# Substitutions in a nanobody designed against CHCHD7

The target was coiled-coil-helix-coiled-coil-helix domain-containing protein 7 (CHCHD7) from Sauria.

Target sequence: MTLHRGVIFKVPPQTNIFMPRKLQRLRDHDINPCLVEADASSKCMDKNNYNRDACTLYFLKYKSCKKFWNGIVMQRRKDGIKPDMPTAEEREKILASIGRIPY

Starting nanobody (numbered sequentially, without an antibody scheme): EVQLVESGGGLVQPGRSLTLSCAASGFGYGIYLMGWYRQAPGKQRELVAAIQPRTPYYADSVKGRFTISRDNAKNSIYLQMNSLRPEDTALYYCAALDDEDNTLYWGQGTQVTVSS

Computed backbone of the complex, before any changes:
Amino acid sequence: MTLHRGVIFKVPPQTNIFMPRKLQRLRDHDINPCLVEADASSKCMDKNNYNRDACTLYFLKYKSCKKFWNGIVMQRRKDGIKPDMPTAEEREKILASIGRIPY
Amino acid sequence: EVQLVESGGGLVQPGRSLTLSCAASGFGYGIYLMGWYRQAPGKQRELVAAIQPRTPYYADSVKGRFTISRDNAKNSIYLQMNSLRPEDTALYYCAALDDEDNTLYWGQGTQVTVSS
Repeated sequence: MTLHRGVIFKVPPQTNIFMPRKLQRLRDHDINPCLVEADASSKCMDKNNYNRDACTLYFLKYKSCKKFWNGIVMQRRKDGIKPDMPTAEEREKILASIGRIPY
Repeated sequence: EVQLVESGGGLVQPGRSLTLSCAASGFGYGIYLMGWYRQAPGKQRELVAAIQPRTPYYADSVKGRFTISRDNAKNSIYLQMNSLRPEDTALYYCAALDDEDNTLYWGQGTQVTVSS
């Protein structure tokens, strides 16, 4: 799995994106490793009537996720490794090697 | 059995200090991000401070007066509140995001009352 919710789920999990948008989301996932965190932020805003103050921890987690992966990208650029942003499979291996979510 | 247990609230005079504590237990995968929210009567709950393992964040209204810190070995956070004002009166809640699924957990809250 993958995904699932998010995330490691096992499939497509769930619901339910038609093909052009699924293809775009797969490509966005390869560019934006923080889609799960972005989704959690959006769900919080929907649940709380778009009250941003109630959802600040989710925004901070998303920001922390982006900071982490940018650090990985910068190190890969320094080392000459391509692609700069690890693929989804490579990111799973990196997180597994750390043993916990670092953001 | 996830639990967040706050302590340290009370009644204090303006200008004085308090320290709040929150201990987290039952989070199997871990907690990267924890924080303090507060809610005054008739107002919406607002974030006061948050902390990653080492990096703090503060709401503008408390910068310079409050300090959040964290003991990662105990999964505990602390809020040192200095120069307290009547406007800081609120129920203060510990909050944590579970790393496994991003569920937000809350403590029961500890009351801080700043009054003459």

Every structure and binding outcome here was a computed prediction, not a measurement.

## Step 1: Tyr29Val, Gln52Thr and Asp98Tyr

With Tyr29Val, Gln52Thr and Asp98Tyr, predicted binding deteriorated sharply versus the starting design, which remained the parent sequence. Binder Tyr29 (CDR1) and Asp98 (CDR3) had made no consistent target contact, and Gln52 (CDR2) had only grazed target Leu60 and Ser64. The variant could not be placed reliably on the target, and those sparse contacts did not explain why.

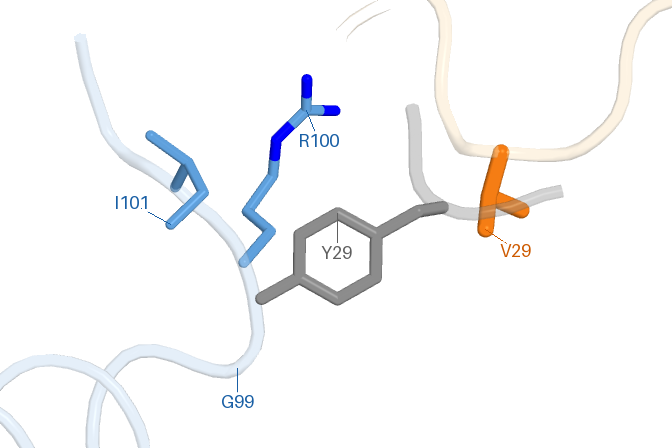
Tyr29Val near target Gly99, Arg100 and Ile101, with the old side chain gray, the new one orange and target residues blue. In every panel, a dashed line is a polar contact in that particular model; some don't hold up in repeat predictions, and the text doesn't count them.

## Step 2: Leu104Phe

Carrying Leu104Phe, the binder was expected to attach far less firmly, so the substitution was dropped. This CDR3 leucine had rested against Tyr58 on a target helix. With phenylalanine, no dependable complex emerged, suggesting that a larger, flat ring fitted poorly despite being hydrophobic too.

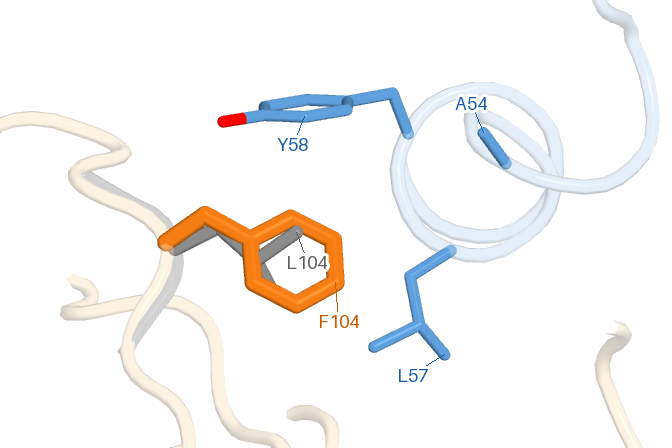
Leu104Phe laid onto the parent's pose beside target Ala54, Leu57 and Tyr58.

## Step 3: Tyr32Val

Predicted affinity after Tyr32Val stood below that of the parent sequence, which was retained. In CDR1, Tyr32 had hydrogen-bonded to target Ser64 and packed against that serine and the target's terminal Pro102 and Tyr103. The shorter valine only brushed target Ile101 and Tyr103.

Binder Asp99 also traded its salt bridge with target Lys61 for a backbone hydrogen bond. A new hydrogen bond from binder Gln52 to the backbone of target Leu60 apparently could not offset these losses.

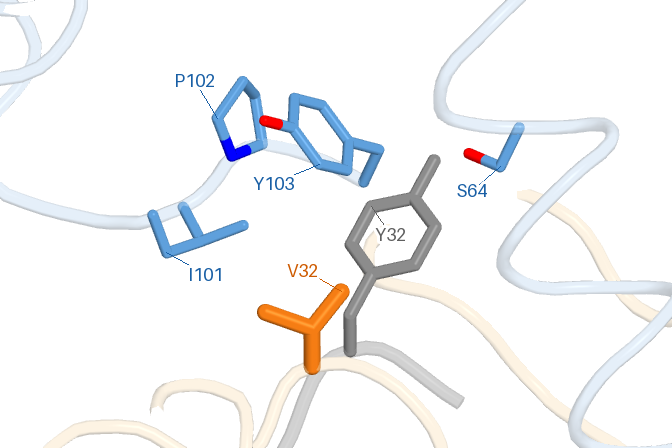
Tyr32Val with target Ser64, Ile101, Pro102 and Tyr103.

## Step 4: Leu104Tyr

With Leu104Tyr, computed binding fell steeply versus the parent sequence, and leucine stayed. Where leucine had packed against target Tyr58, tyrosine left the binding arrangement uncertain. Its hydroxyl brought no evident rescue relative to phenylalanine, pointing to the ring as their shared problem.

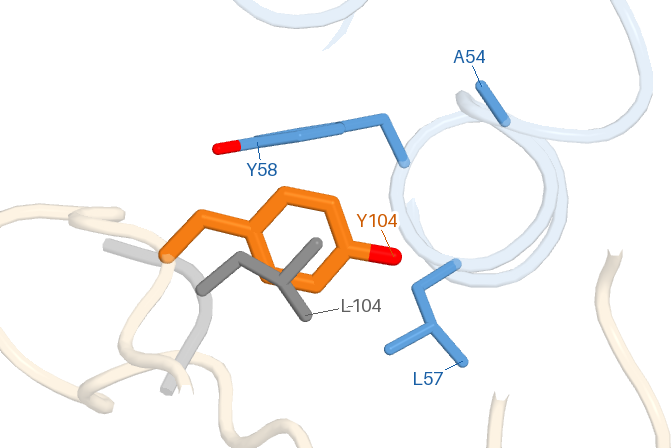
Leu104Tyr with target Ala54, Leu57 and Tyr58.

## Step 5: Leu33Val

Carrying Leu33Val, the binder was predicted to attach more firmly, and this variant became the parent sequence. Leu33 in CDR1 had lain against target helix residues Leu57, Leu60 and Lys61. Valine kept both leucine contacts and gave up the lysine, while binder framework Tyr37 gained a hydrogen bond to the backbone of target Asp53. A shorter hydrophobic side chain may have let the helix settle better against the nanobody.

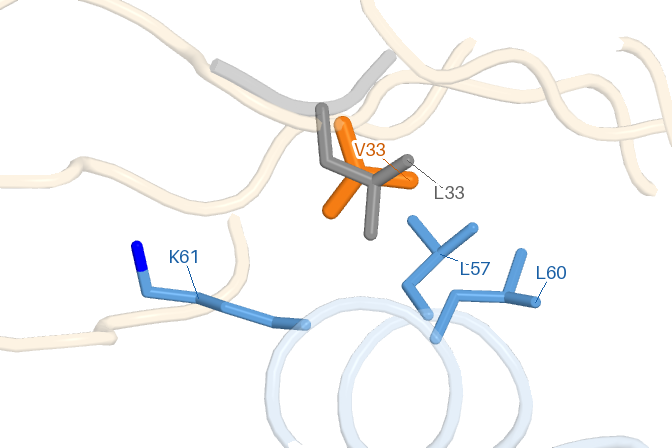
Leu33Val with target Leu57, Leu60 and Lys61.

## Step 6: Tyr32Arg, Gly35Glu and Tyr57Phe

Modelled affinity after Tyr32Arg, Gly35Glu and Tyr57Phe stood far below that of the parent sequence, and none was kept. Binder Tyr32 had engaged target Ser64, Pro102 and Tyr103, Gly35 (CDR1) had skimmed target Leu57, and Tyr57 (CDR2) had covered target Thr56 and Leu60. No reliable complex was found. Introducing charges at largely nonpolar contacts could have been costly, although the individual effects were not separable.

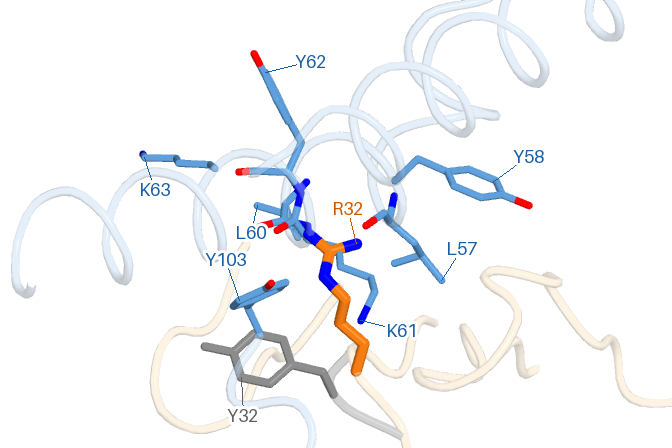
Tyr32Arg overlaid on the parent's pose, with target residues including Leu60, Lys61, Lys63 and Tyr103.

## Step 7: Gly35Asp, Ala95Val and Asp99Tyr

With Gly35Asp, Ala95Val and Asp99Tyr, predicted binding worsened greatly, leaving the parent sequence unchanged. The binder's small Gly35 and Ala95 (CDR3) had both sat just within reach of target Leu57, while its Asp99 had paired with target Lys61. The variant had no trustworthy placement. Crowding around the leucine, burial of an acid and loss of the salt bridge were all plausible causes.

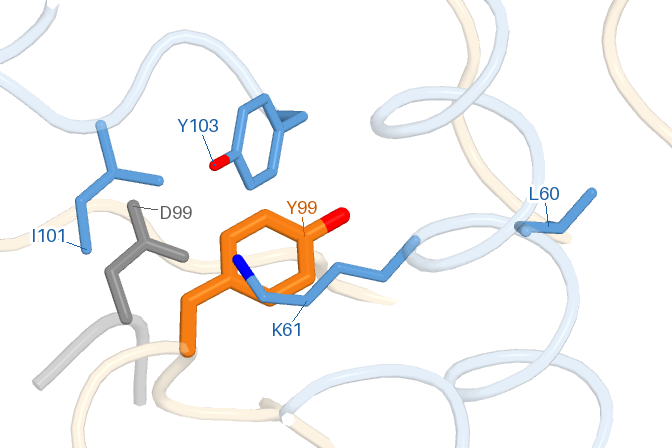
Asp99Tyr superimposed on the parent's pose near target Leu60, Lys61, Ile101 and Tyr103.

## Step 8: Gly35Phe

Carrying Gly35Phe, the binder was expected to hold the target much less firmly, so glycine stayed. Its light contact with target Leu57 gave way to a poorly defined complex. Because phenylalanine is uncharged and came alone, bulk seemed sufficient to cause trouble here. Glycine, which lacks a side chain, probably left a hollow for the target leucine.

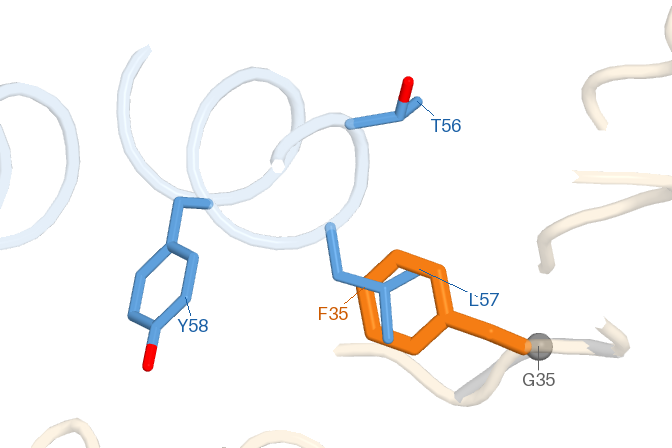
Gly35Phe laid onto the parent's pose beside target Thr56, Leu57 and Tyr58.

## Step 9: Ala50Arg, Asn102Tyr and Leu104Gln

Computed affinity after Ala50Arg, Asn102Tyr and Leu104Gln lay far beneath that of the parent sequence, and the set was discarded. Binder Ala50 (CDR2) had lightly touched target Leu57 and Leu60. In CDR3, Asn102 had packed against target Ala40 and Lys61, and Leu104 against target Tyr58, to which both also made backbone hydrogen bonds.

The new contacts could not be assigned with confidence. A long, charged arginine beside two leucines, a bulkier residue at 102 or a more polar one at 104 might each have contributed.

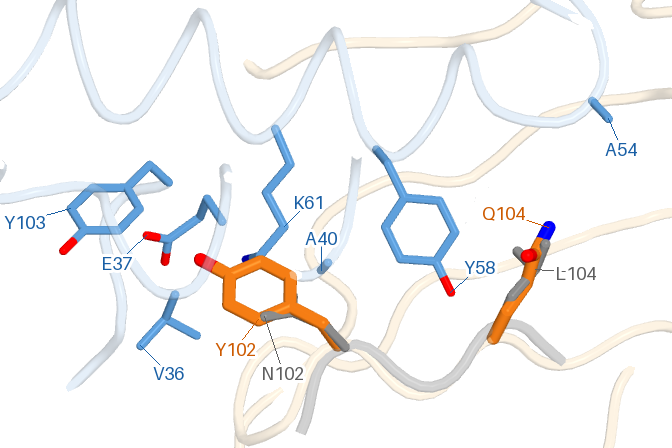
Asn102Tyr and Leu104Gln overlaid on the parent's pose, with target residues including Val36, Glu37, Ala40, Tyr58 and Lys61.

## Step 10: Tyr32Thr, Gly35Leu and Asp99Ser

With Tyr32Thr, Gly35Leu and Asp99Ser, modelled binding deteriorated severely, and the parent sequence stood. The substitutions removed the ring that had met target Ser64, Pro102 and Tyr103, added bulk beside target Leu57, and eliminated the charge paired with target Lys61. No convincing arrangement emerged, consistent with steps 3, 7 and 8, though no single cause was isolated.

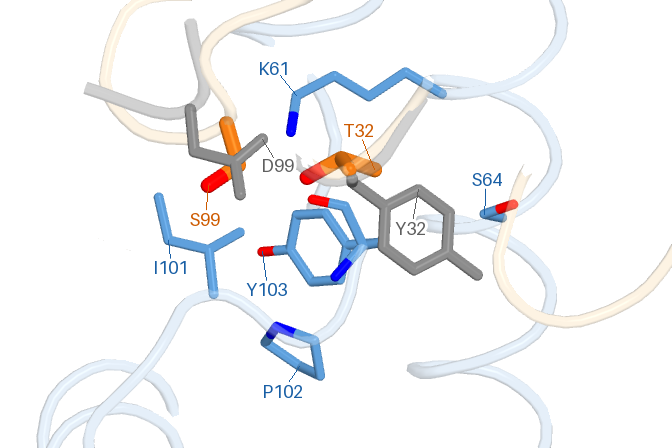
Tyr32Thr and Asp99Ser superimposed on the parent's pose near target Lys61, Ser64, Ile101, Pro102 and Tyr103.

## Step 11: Asn102Leu

Carrying Asn102Leu, the binder was predicted to attach more firmly, and the substitution joined the parent sequence. Leucine preserved the packing against target Ala40 and Lys61 and the backbone hydrogen bond to target Tyr58, and it also reached target Val36 and Glu37. Binder Val33 regained contact with target Lys61.

Leucine probably suited this helical patch because even glutamate and lysine offer nonpolar carbon stems for packing.

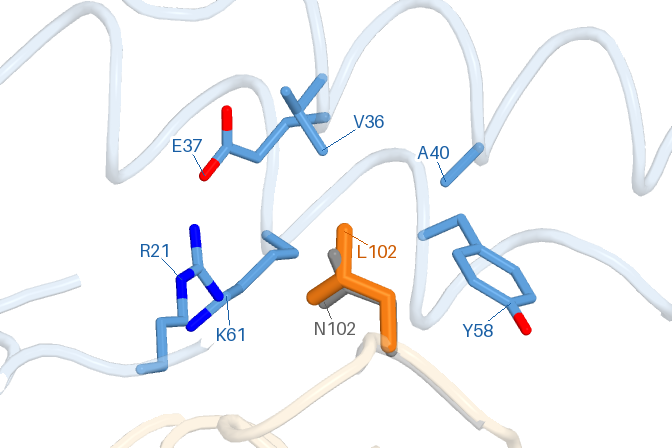
Asn102Leu, with the old binder laid onto the new pose, near target residues including Val36, Glu37, Ala40, Tyr58 and Lys61.

## Step 12: Leu97Gln, Asp99Trp and Leu102Ile

Expected affinity after Leu97Gln, Asp99Trp and Leu102Ile stood far below that of the parent sequence, so all were dropped. These CDR3 residues had converged on target Lys61, the leucines through packing and Asp99 through charge, and Leu97 had also met target Tyr58. The variant's position on the target was unresolved. Changing polarity, charge and branching together may have dismantled the lysine's surroundings.

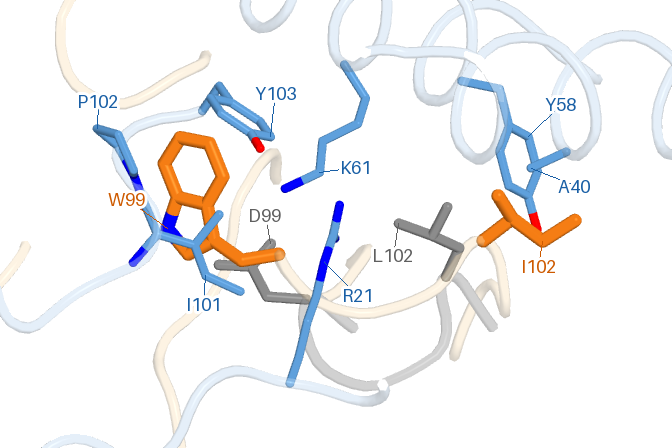
Leu102Ile and Asp99Trp laid onto the parent's pose, with target residues including Ala40, Tyr58, Lys61 and Ile101.

## Step 13: Tyr29Phe, Leu97Ile and Leu104Trp

With Tyr29Phe, Leu97Ile and Leu104Trp, predicted binding declined sharply versus the parent sequence, which was kept. Binder Tyr29 had lacked a lasting contact, whereas both leucines had leaned on target Tyr58. No credible complex resulted. Tryptophan was the leading suspect, given the other aromatics at 104, but isoleucine's different branching could also have mattered.

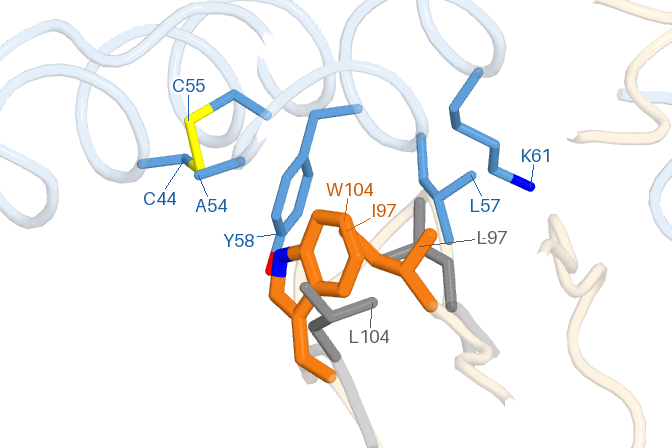
Leu104Trp and Leu97Ile overlaid on the parent's pose, with target residues including Ala54, Leu57, Tyr58 and Lys61.

## Step 14: Asp101Thr

Carrying Asp101Thr, the binder was expected to attach with about equal firmness, and the parent sequence kept aspartate. Neither side chain at this CDR3 position contacted the target consistently, which likely explained why removing the charge mattered little.

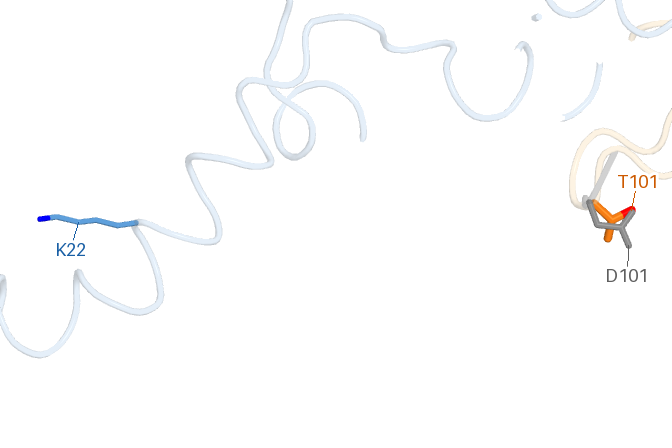
Asp101Thr with target Lys22.

## Step 15: Ile31Phe, Tyr32Asn and Gln52Tyr

Predicted affinity after Ile31Phe, Tyr32Asn and Gln52Tyr stood above that of the parent sequence, and all three were carried forward. Binder position 31 (CDR1) had no regular target contact before or after. Tyr32 had packed against target Ser64, Pro102 and Tyr103; asparagine kept the last of these and hydrogen-bonded to the backbone of target Ile101.

At binder position 52, tyrosine replaced glutamine's hydrogen bond to target Ser64 with packing against target Leu60 and Lys63. Binder Asp99 gained contact with target Ile101, while binder Leu102 lost target Ala40. An amide may have suited the loop's available backbone, and a ring the helix surface, but the gain belonged to the combination.

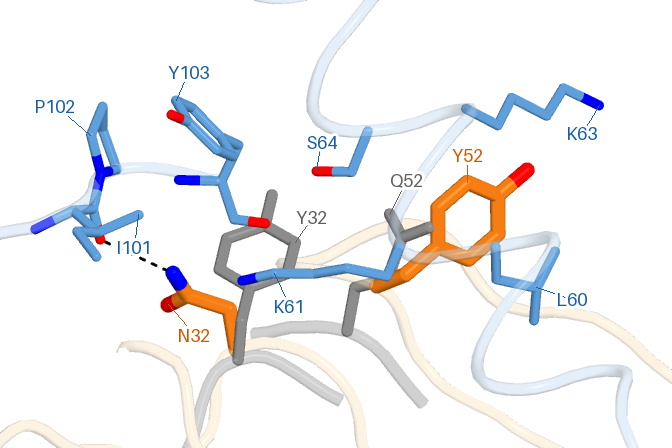
Tyr32Asn and Gln52Tyr with target residues including Leu60, Lys63, Ser64, Ile101 and Tyr103.

## Step 16: Asn32Gln

With Asn32Gln, computed binding held roughly steady versus the parent sequence, so asparagine remained. The longer amide retained the hydrogen bond to the backbone of target Ile101 and the contact with target Tyr103. It also reached target Pro102, and binder Leu102 recovered target Ala40, yet these additions brought no clear predicted benefit.

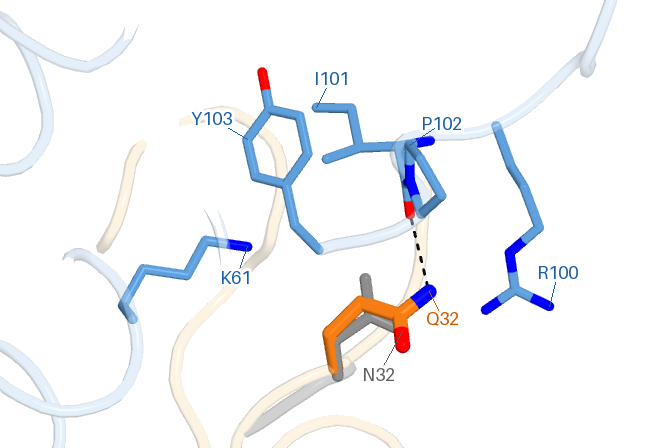
Asn32Gln with target Lys61, Arg100, Ile101, Pro102 and Tyr103.

## The resulting design and the target's preferences

The best design came from step 15. It combined Ile31Phe, Tyr32Asn, Leu33Val, Gln52Tyr and Asn102Leu, and was predicted to bind far better than the start, with a confidently modelled interface.

Final sequence: EVQLVESGGGLVQPGRSLTLSCAASGFGYGFNVMGWYRQAPGKQRELVAAIYPRTPYYADSVKGRFTISRDNAKNSIYLQMNSLRPEDTALYYCAALDDEDLTLYWGQGTQVTVSS

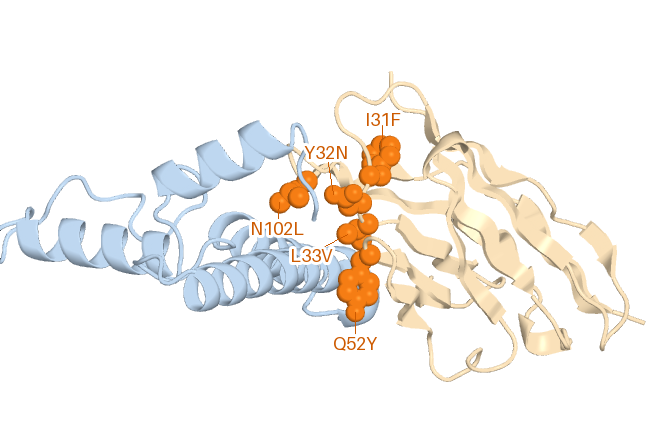
The whole final complex, with the target pale blue, the binder pale orange and side chains differing from the start as orange spheres.

The predictions favored hydrophobic coverage of the target helix from Thr56 to Lys63. Binder Val33, Leu97 and Leu104 supplied aliphatic packing around target Leu57, Tyr58 and Lys61, and binder Leu102 extended it to target Val36 and Glu37. Binder Tyr52 and Tyr57 met target Leu60, while framework Tyr37 and Leu47 packed against the helix and hydrogen-bonded to target Asp53.

The favored polar groups were an acid at binder position 99, facing target Lys61, and an amide at 32, facing the target Ile101 backbone. The acid was never changed alone, and the amides were tested only alongside binder Phe31 and Tyr52. Binder Glu46 remained near the like-charged target Asp53, a possible liability that went untested.

The predictions argued against aromatic rings at binder position 104, valine in place of Tyr32 and, less conclusively, disturbing Leu97 or Asp99. They also favored keeping binder Gly35, where every variant that added a side chain fared far worse, probably because target Leu57 needed the room.